Mutations in a minibinder against an archaeal nascent polypeptide-associated complex protein

The surface covered by the binder had two parts: the edge and faces of a β-sheet, and a leucine-rich helix near the N-terminus. Both belonged to the target, the nascent polypeptide-associated complex protein of a Desulfurococcaceae archaeon. All structures and effects of mutations described here were computed by a predictive model, not measured.

Target sequence: MLPVNLRELKRMLKRYGVEVEELQGVKGVTISAEDFDIVIRDPQVAILNLGQQKVVQIVCSSLERVRKEPREAPKPTVAEEDVEFVVEQTGASREEAIRAIAEVGGDVARAIMILQERRPSG

Starting binder, 63 residues: MKKRRFSIDTIVIVGGKIFEFRYSVEVDADADPETIDRAIEMMRLASLLQAILIARLEEKESR

Folding the sequences together gives this model.
Amino acid sequence: MLPVNLRELKRMLKRYGVEVEELQGVKGVTISAEDFDIVIRDPQVAILNLGQQKVVQIVCSSLERVRKEPREAPKPTVAEEDVEFVVEQTGASREEAIRAIAEVGGDVARAIMILQERRPSG
Amino acid sequence: MKKRRFSIDTIVIVGGKIFEFRYSVEVDADADPETIDRAIEMMRLASLLQAILIARLEEKESR
Repeated sequence: MLPVNLRELKRMLKRYGVEVEELQGVKGVTISAEDFDIVIRDPQVAILNLGQQKVVQIVCSSLERVRKEPREAPKPTVAEEDVEFVVEQTGASREEAIRAIAEVGGDVARAIMILQERRPSG
Repeated sequence: MKKRRFSIDTIVIVGGKIFEFRYSVEVDADADPETIDRAIEMMRLASLLQAILIARLEEKESR
């Protein structure tokens, strides 16, 4: 007889030696691997005990996969030469150049284009 | 008339391996709440059975 709900399934599984424990109050799950993390904020977590094995099942409506780079290099810093180049090309202040470069993730060409659009030359 | 789609992501961790599955079900947009609840419940049922199947297969083929 097939189960019609989770409670009946859990009872049937117990008769076959499988215990299902649903964890309560779980705020989140992070699965840490060498090259990535999986982050889940509103998980439903069940532990299945099969005797010699334990299985973790996580059910969620959304998850985030975050790749780890082998070198956790900091975000591109704003290099002094880039700042000077942007200032030279746009006439903007150093502070404006730094902000523009940071806004575009270190893309100096885009920083120049953005500053030229924002700053009337006259 | 219109359809509603419910999706869940499931992750099964067994034997140091990670398996990821996405389940979806569509119901009529005007389906009553009991029908929607039953559809979601069946999706969860299927996910649990799949997790057990994976564990059984992993135990035999990995060892």

In the starting model, the binder's first strand extended the target's sheet, with binder D9, I11 and I13 making backbone hydrogen bonds to target C60, I58 and V56, respectively. The binder's helix lay against the target's helix and reached across to target Q57. Each mutant was made from, and compared with, the best design so far, called the current lead. Mutations always refer to binder positions.

(1) I18->K/L48->F read as a probable large loss in predicted affinity. Binder I18, on the second strand, had grazed target I31, while helix residue L48 had rested against target L9 and Q57. The mutant could not be placed reliably on the target. A charge near a nonpolar patch or an oversized ring could each have been responsible.

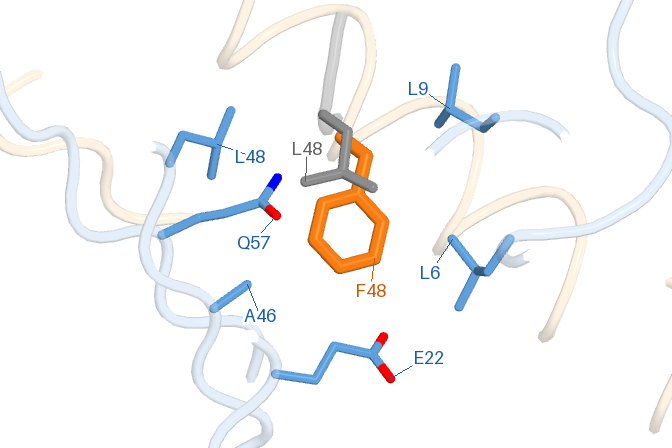
L48->F near target L6, L9, L48 and Q57, with the old side chain in gray, the new one in orange and target residues in blue. Only one of the repeated predictions is pictured each time, with dashes for its possible hydrogen bonds; the description keeps to bonds found in a majority of the models.

(2) For D9->V, the computed call was no real difference. Valine kept this strand position's backbone hydrogen bond to target C60 and added packing against target C60 and L63, while binder T10 moved from target V59 to Q57. Valine suits a β-strand, but the added contact brought no clear benefit, and the mutation was not kept.

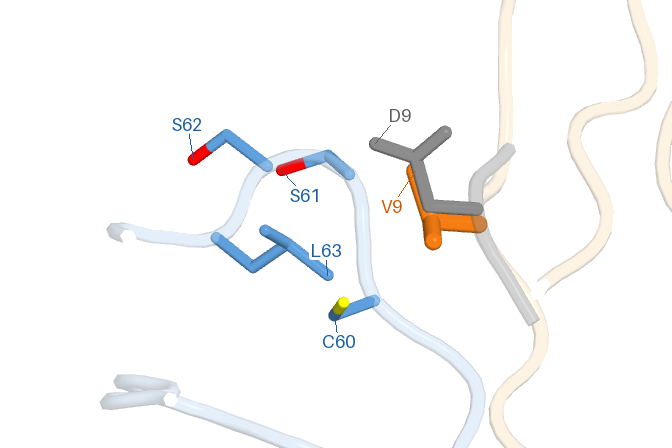
D9->V beside target C60, S61, S62 and L63.

(3) L48->V, compared with the current lead, was predicted to preserve affinity. The shorter side chain still met target L9 but no longer reached target Q57, and binder E41 and R44 lost their packing against target L6. The position appeared to tolerate a smaller aliphatic residue without profiting from it, so leucine stayed.

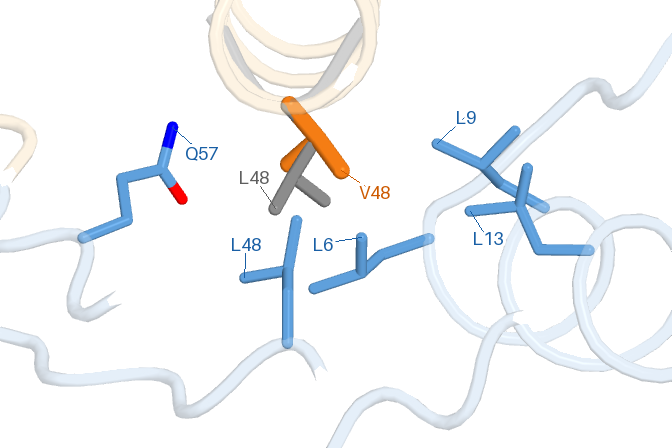
L48->V among target L6, L9, L13, L48 and Q57.

(4) L49->M probably made no real difference to modelled affinity. Methionine lay against target L9 as leucine had, although binder I13 lost its packing with target V56. Either nonpolar side chain seemed adequate at this helix position, and the current lead was unchanged.

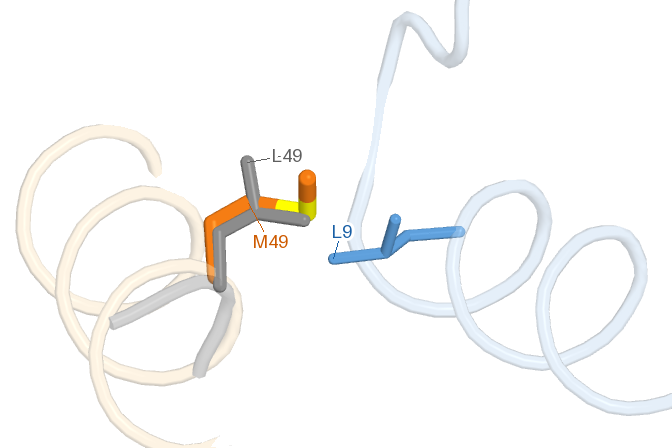
L49->M next to target L9.

(5) For A55->H, the prediction was weaker binding. The alanine, late in the binder's helix, had made only glancing contact with target L50, Q53 and V55, and the mutant gave no dependable model of the complex. A plausible inference was that the gap between helix and sheet left too little room for an imidazole ring.

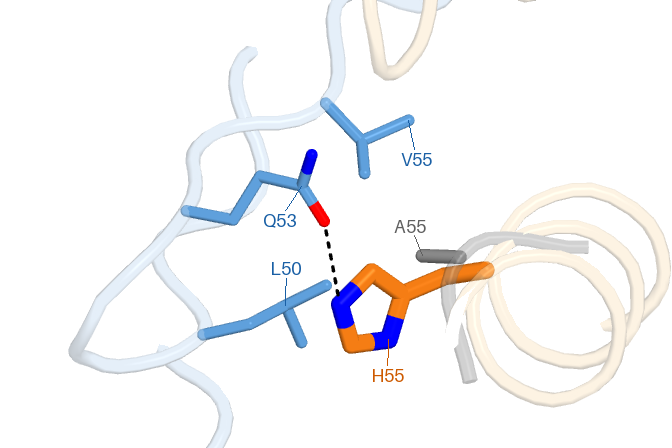
A55->H facing target L50, Q53 and V55.

(6) I11->V/K17->R was expected to match the current lead in affinity. Valine retained the backbone hydrogen bond to target I58 and leaned on that residue in place of target I31 and L63. Neither lysine nor arginine at binder position 17, on the second strand, engaged the target consistently. These conservative mutations were not carried forward.

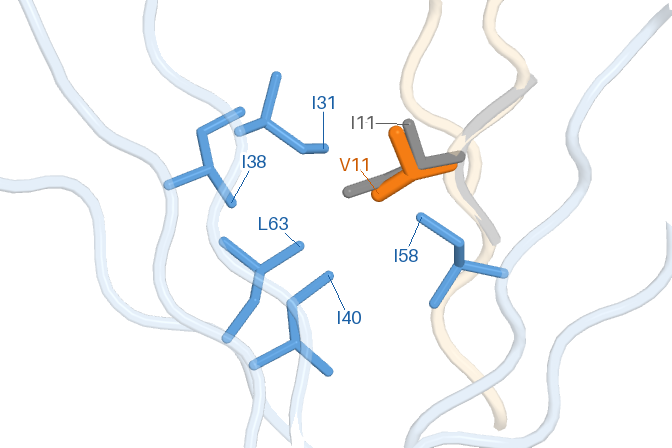
I11->V with target I31, I38, I40, I58 and L63.

(7) V14->E/E59->L read as a probable loss in computed affinity. Binder V14, on the first strand, had sat against target V55, and helix residue E59 had brushed target Q53. No trustworthy arrangement emerged for the mutant. Glutamate would be a poor partner for a valine and is less suited to a strand, but its effect was not separated from that of the leucine.

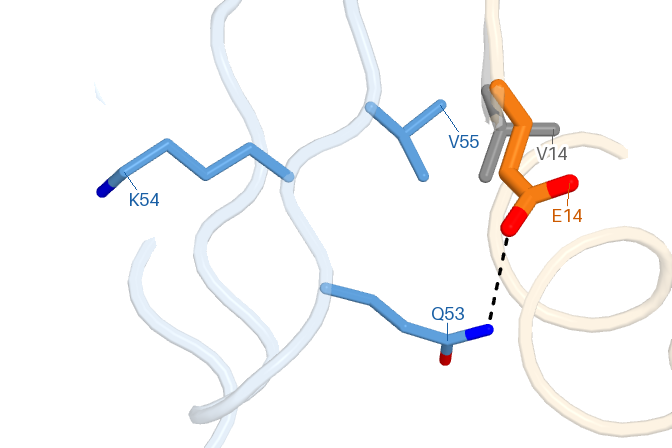
V14->E near target Q53, K54 and V55.

(8) For I11->T/I13->M, the computed call was far worse. The two isoleucines had paired with the target's edge strand while together covering target I31, V56 and L63, and without them the binder's placement was uncertain. Threonine may have brought a hydroxyl into a nonpolar cluster, or methionine may have lacked the β-branched shape that steadies a strand.

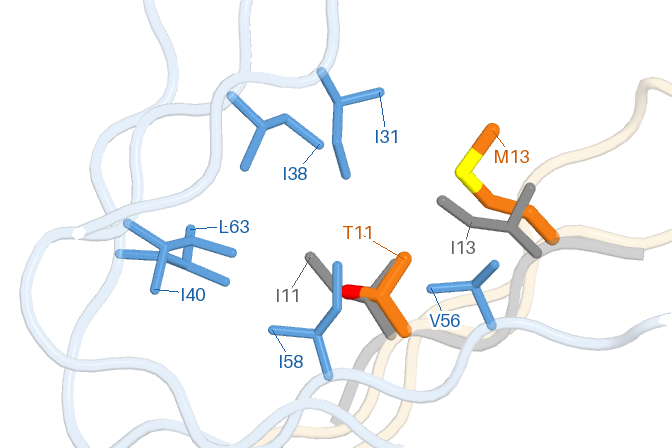
I11->T/I13->M laid onto the earlier design's pose, with target I31, I38, I40, V56, I58 and L63.

(9) R56->A/E59->T, relative to the current lead, was predicted to leave affinity about the same. Near the end of the binder's helix, alanine gave up a marginal contact with target V18, while threonine settled more closely against target Q53. Target Q57 gained contact with binder T10 and lost it with binder L48. These changes may have been minor or may have cancelled, and neither mutation was kept.

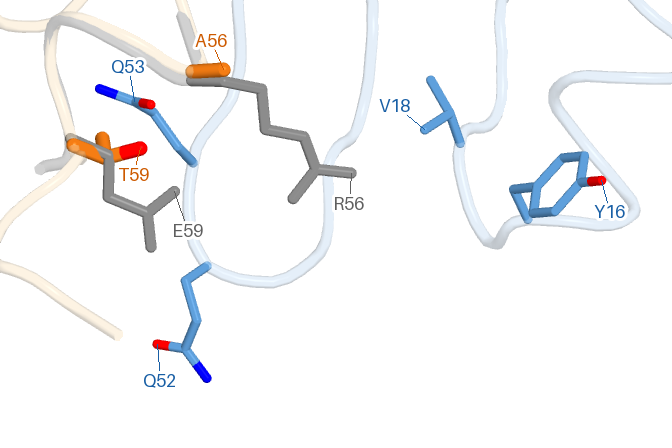
R56->A/E59->T with target Y16, V18, Q52 and Q53.

(10) E41->K/L45->P probably made no real difference to predicted affinity. Lysine lost the glutamate's contacts with target N5 and L6, including a hydrogen bond to the L6 backbone. Proline touched only target N5, whereas leucine had also reached target P3 and L9. Since proline usually disturbs a helix, this tolerance suggested that the region contributed little, although a new contact between binder I11 and target I40 may have compensated. The current lead stood.

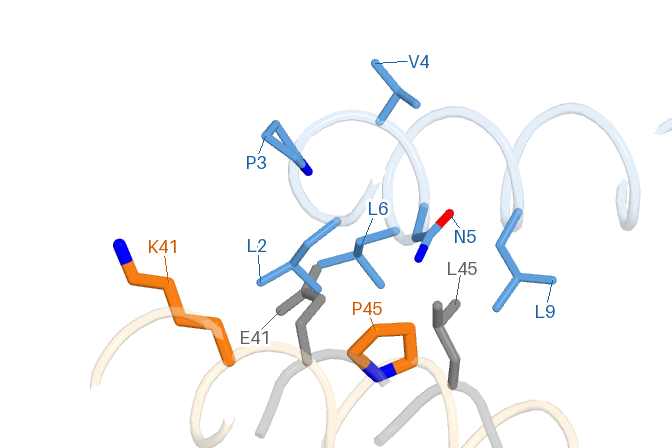
E41->K/L45->P beside target residues L2 to L6 and L9.

(11) For R44->K/A55->G, the computed call was better, and the mutant became the current lead. Both helix positions kept their contacts, lysine against target L6 and glycine just within reach of target L50, Q53 and V55. The differences lay elsewhere: binder V14 met target Q53, binder A51 replaced L48 against target Q57, and binder R56 hydrogen-bonded to the backbone of target L50. Glycine may have let the helix approach the sheet, consistent with the loss predicted for histidine, but neither mutation was tested alone.

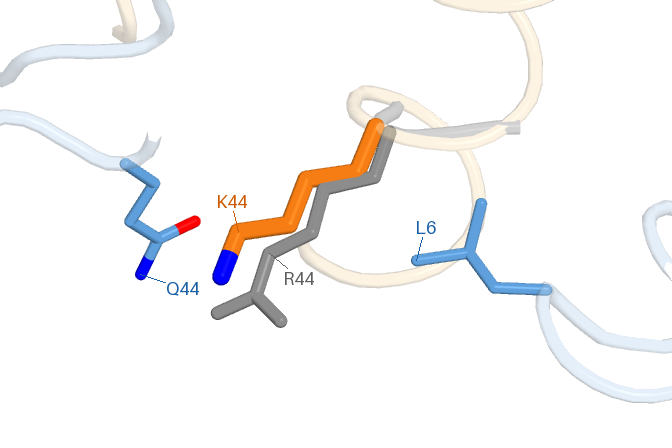
R44->K with target L6 and Q44.

(12) S47->K/I52->M, compared with the current lead, was predicted to reduce affinity sharply. In the binder's helix, S47 had hydrogen-bonded to target Q57 through both backbone and side chain, and I52 had nestled against target L13 and V18. The mutant had no well-defined position on the target. A long, charged lysine could hardly reproduce serine's close polar contact, though methionine may also have fitted poorly.

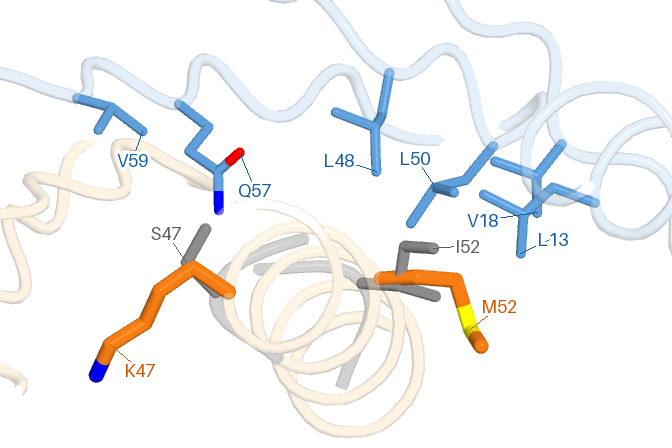
S47->K/I52->M among target L13, V18, L48, L50, Q57 and V59.

(13) D9->I read as a probable gain in modelled affinity and was carried forward. Isoleucine preserved the backbone hydrogen bond to target C60 and added packing against target C60, S62 and L63. It reached target S62, which valine had not, so the larger side chain may have covered this loop more fully. Valine had, however, been tested in an earlier background.

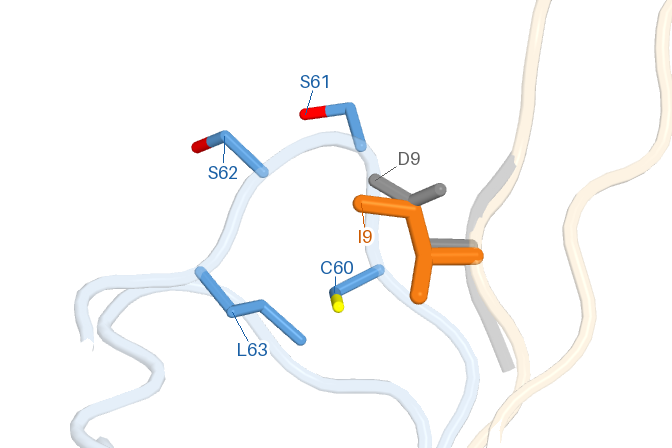
D9->I beside target C60, S61, S62 and L63.

(14) For I9->P/E59->K, the prediction was much weaker binding. Proline kept its contact and a backbone hydrogen bond with target C60 but lost target S62 and L63. Lysine stayed against target Q52 and exchanged packing with target Q53 for a hydrogen bond from its own backbone. Binder E41, K44 and R56 also lost contacts. Proline, which fits strands poorly and gave up isoleucine's added packing, seemed the likelier cause, although the charge reversal could have contributed.

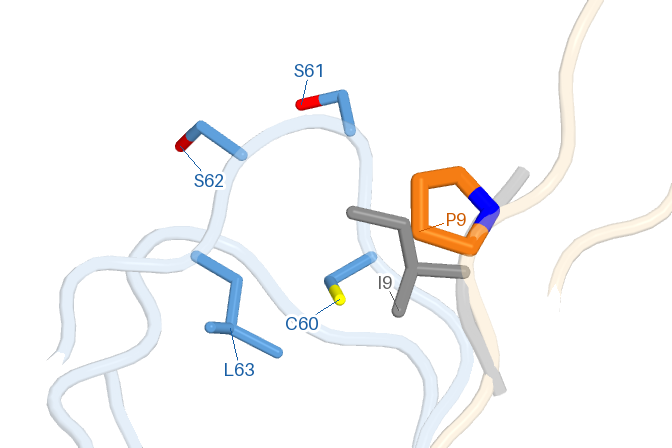
I9->P beside target C60, S61, S62 and L63.

(15) E20->L/E58->Q was expected to lower affinity relative to the current lead. On the second strand, leucine traded a salt bridge with target R65 for contact with target I31, while glutamine in the helix lost a faint contact with target Q53. The binder also shifted: its S7 now paired with target C60, and its I9 with target I58. The salt bridge may therefore have helped to fix the strand register.

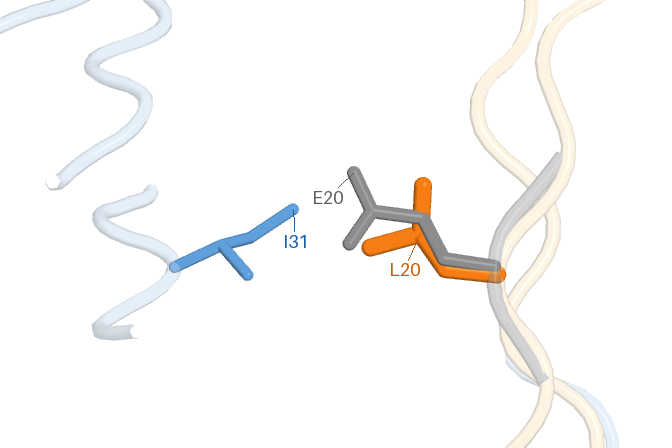
E20->L near target I31, with the old binder laid onto the new pose.

(16) I11->V, this time alone, probably made no real difference to computed affinity. Valine held both the backbone hydrogen bond and the packing with target I58 but fell short of target L63. As in mutant 6, a smaller β-branched nonpolar residue seemed sufficient. Isoleucine was retained.

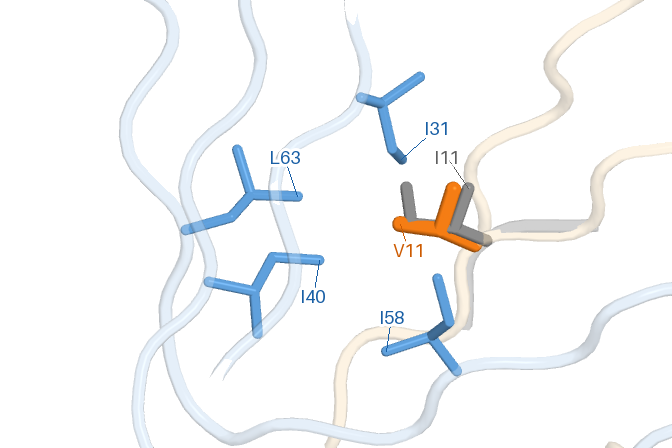
I11->V with target I31, I40, I58 and L63.

(17) For V14->I/I18->E, the computed call was far worse. Binder V14 had lain against target Q53 and V55, and binder I18 had skimmed target I31. The mutant complex could not be modelled with confidence. Both mutants with a charge at binder position 18 fared badly, suggesting a need for a nonpolar residue there, perhaps to support the binder's own fold. Each, however, carried a second mutation.

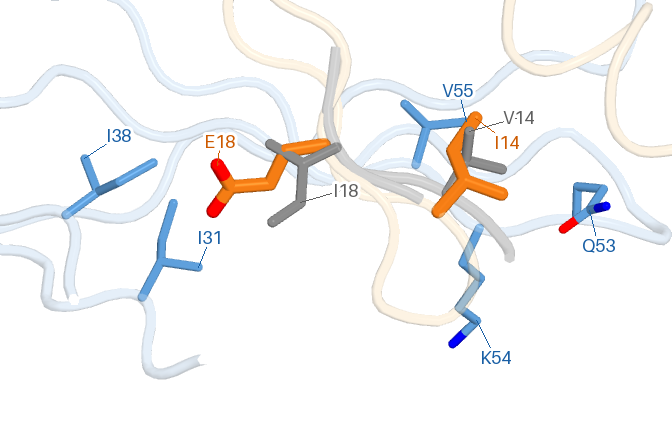
V14->I/I18->E laid onto the earlier design's pose, with target I31, I38, Q53, K54 and V55.

(18) A51->S/I52->V, compared with the current lead, was predicted to enhance affinity, and both helix mutations were kept. Serine stayed against target Q57 and added a hydrogen bond to it, while valine maintained the contacts with target L13 and V18. Binder R38 and R56 gained hydrogen bonds to the backbones of target V4 and Y16, respectively. A small hydroxyl suits a glutamine partner, and the shorter valine may have eased the helix's fit, but their contributions were not separated.

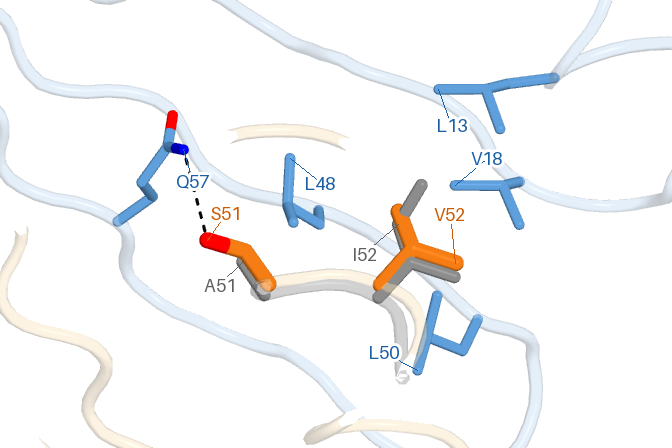
A51->S/I52->V among target L13, V18, L48, L50 and Q57.

Mutant 18 was the best design overall. It carried D9->I/R44->K/A51->S/I52->V/A55->G, had a confidently modelled interface, and was predicted to bind far better than the starting design.

Final sequence: MKKRRFSIITIVIVGGKIFEFRYSVEVDADADPETIDRAIEMMKLASLLQSVLIGRLEEKESR

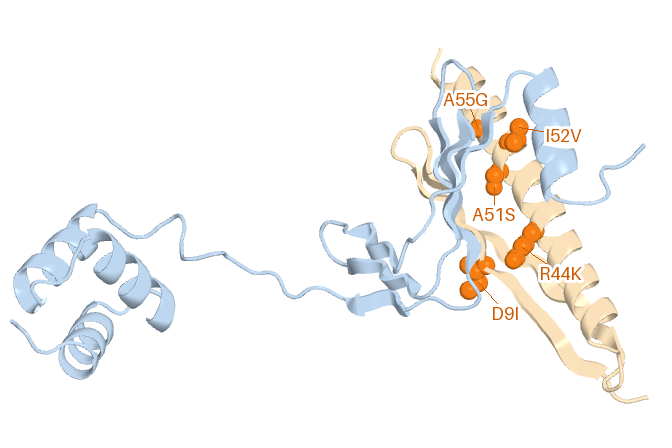
The whole final complex, with the target in pale blue, the binder in pale orange and side chains that differ from the start as orange spheres.

Taken together, the predictions favored a binder strand paired with target V56, I58 and C60 and bearing β-branched nonpolar side chains. This meant isoleucine at binder position 9 against the target loop around L63, isoleucine or valine at 11, and the original I13 and V14. On the binder's second strand, they favored keeping a nonpolar I18 and the salt bridge from E20 in the earlier models, although both inferences rested on double mutants.

Along the binder's helix, the favored pattern was serine at 47 and 51 facing target Q57, modest nonpolar residues at 48, 49 and 52 against target L9, L13 and V18, and a very small residue at 55. Binder positions 41 and 45 appeared more forgiving. The predictions argued against histidine at 55 and, less certainly because the mutations came in pairs, against proline at 9, a polar residue at 11, charges at 14, 18 or 47, and an aromatic ring at 48.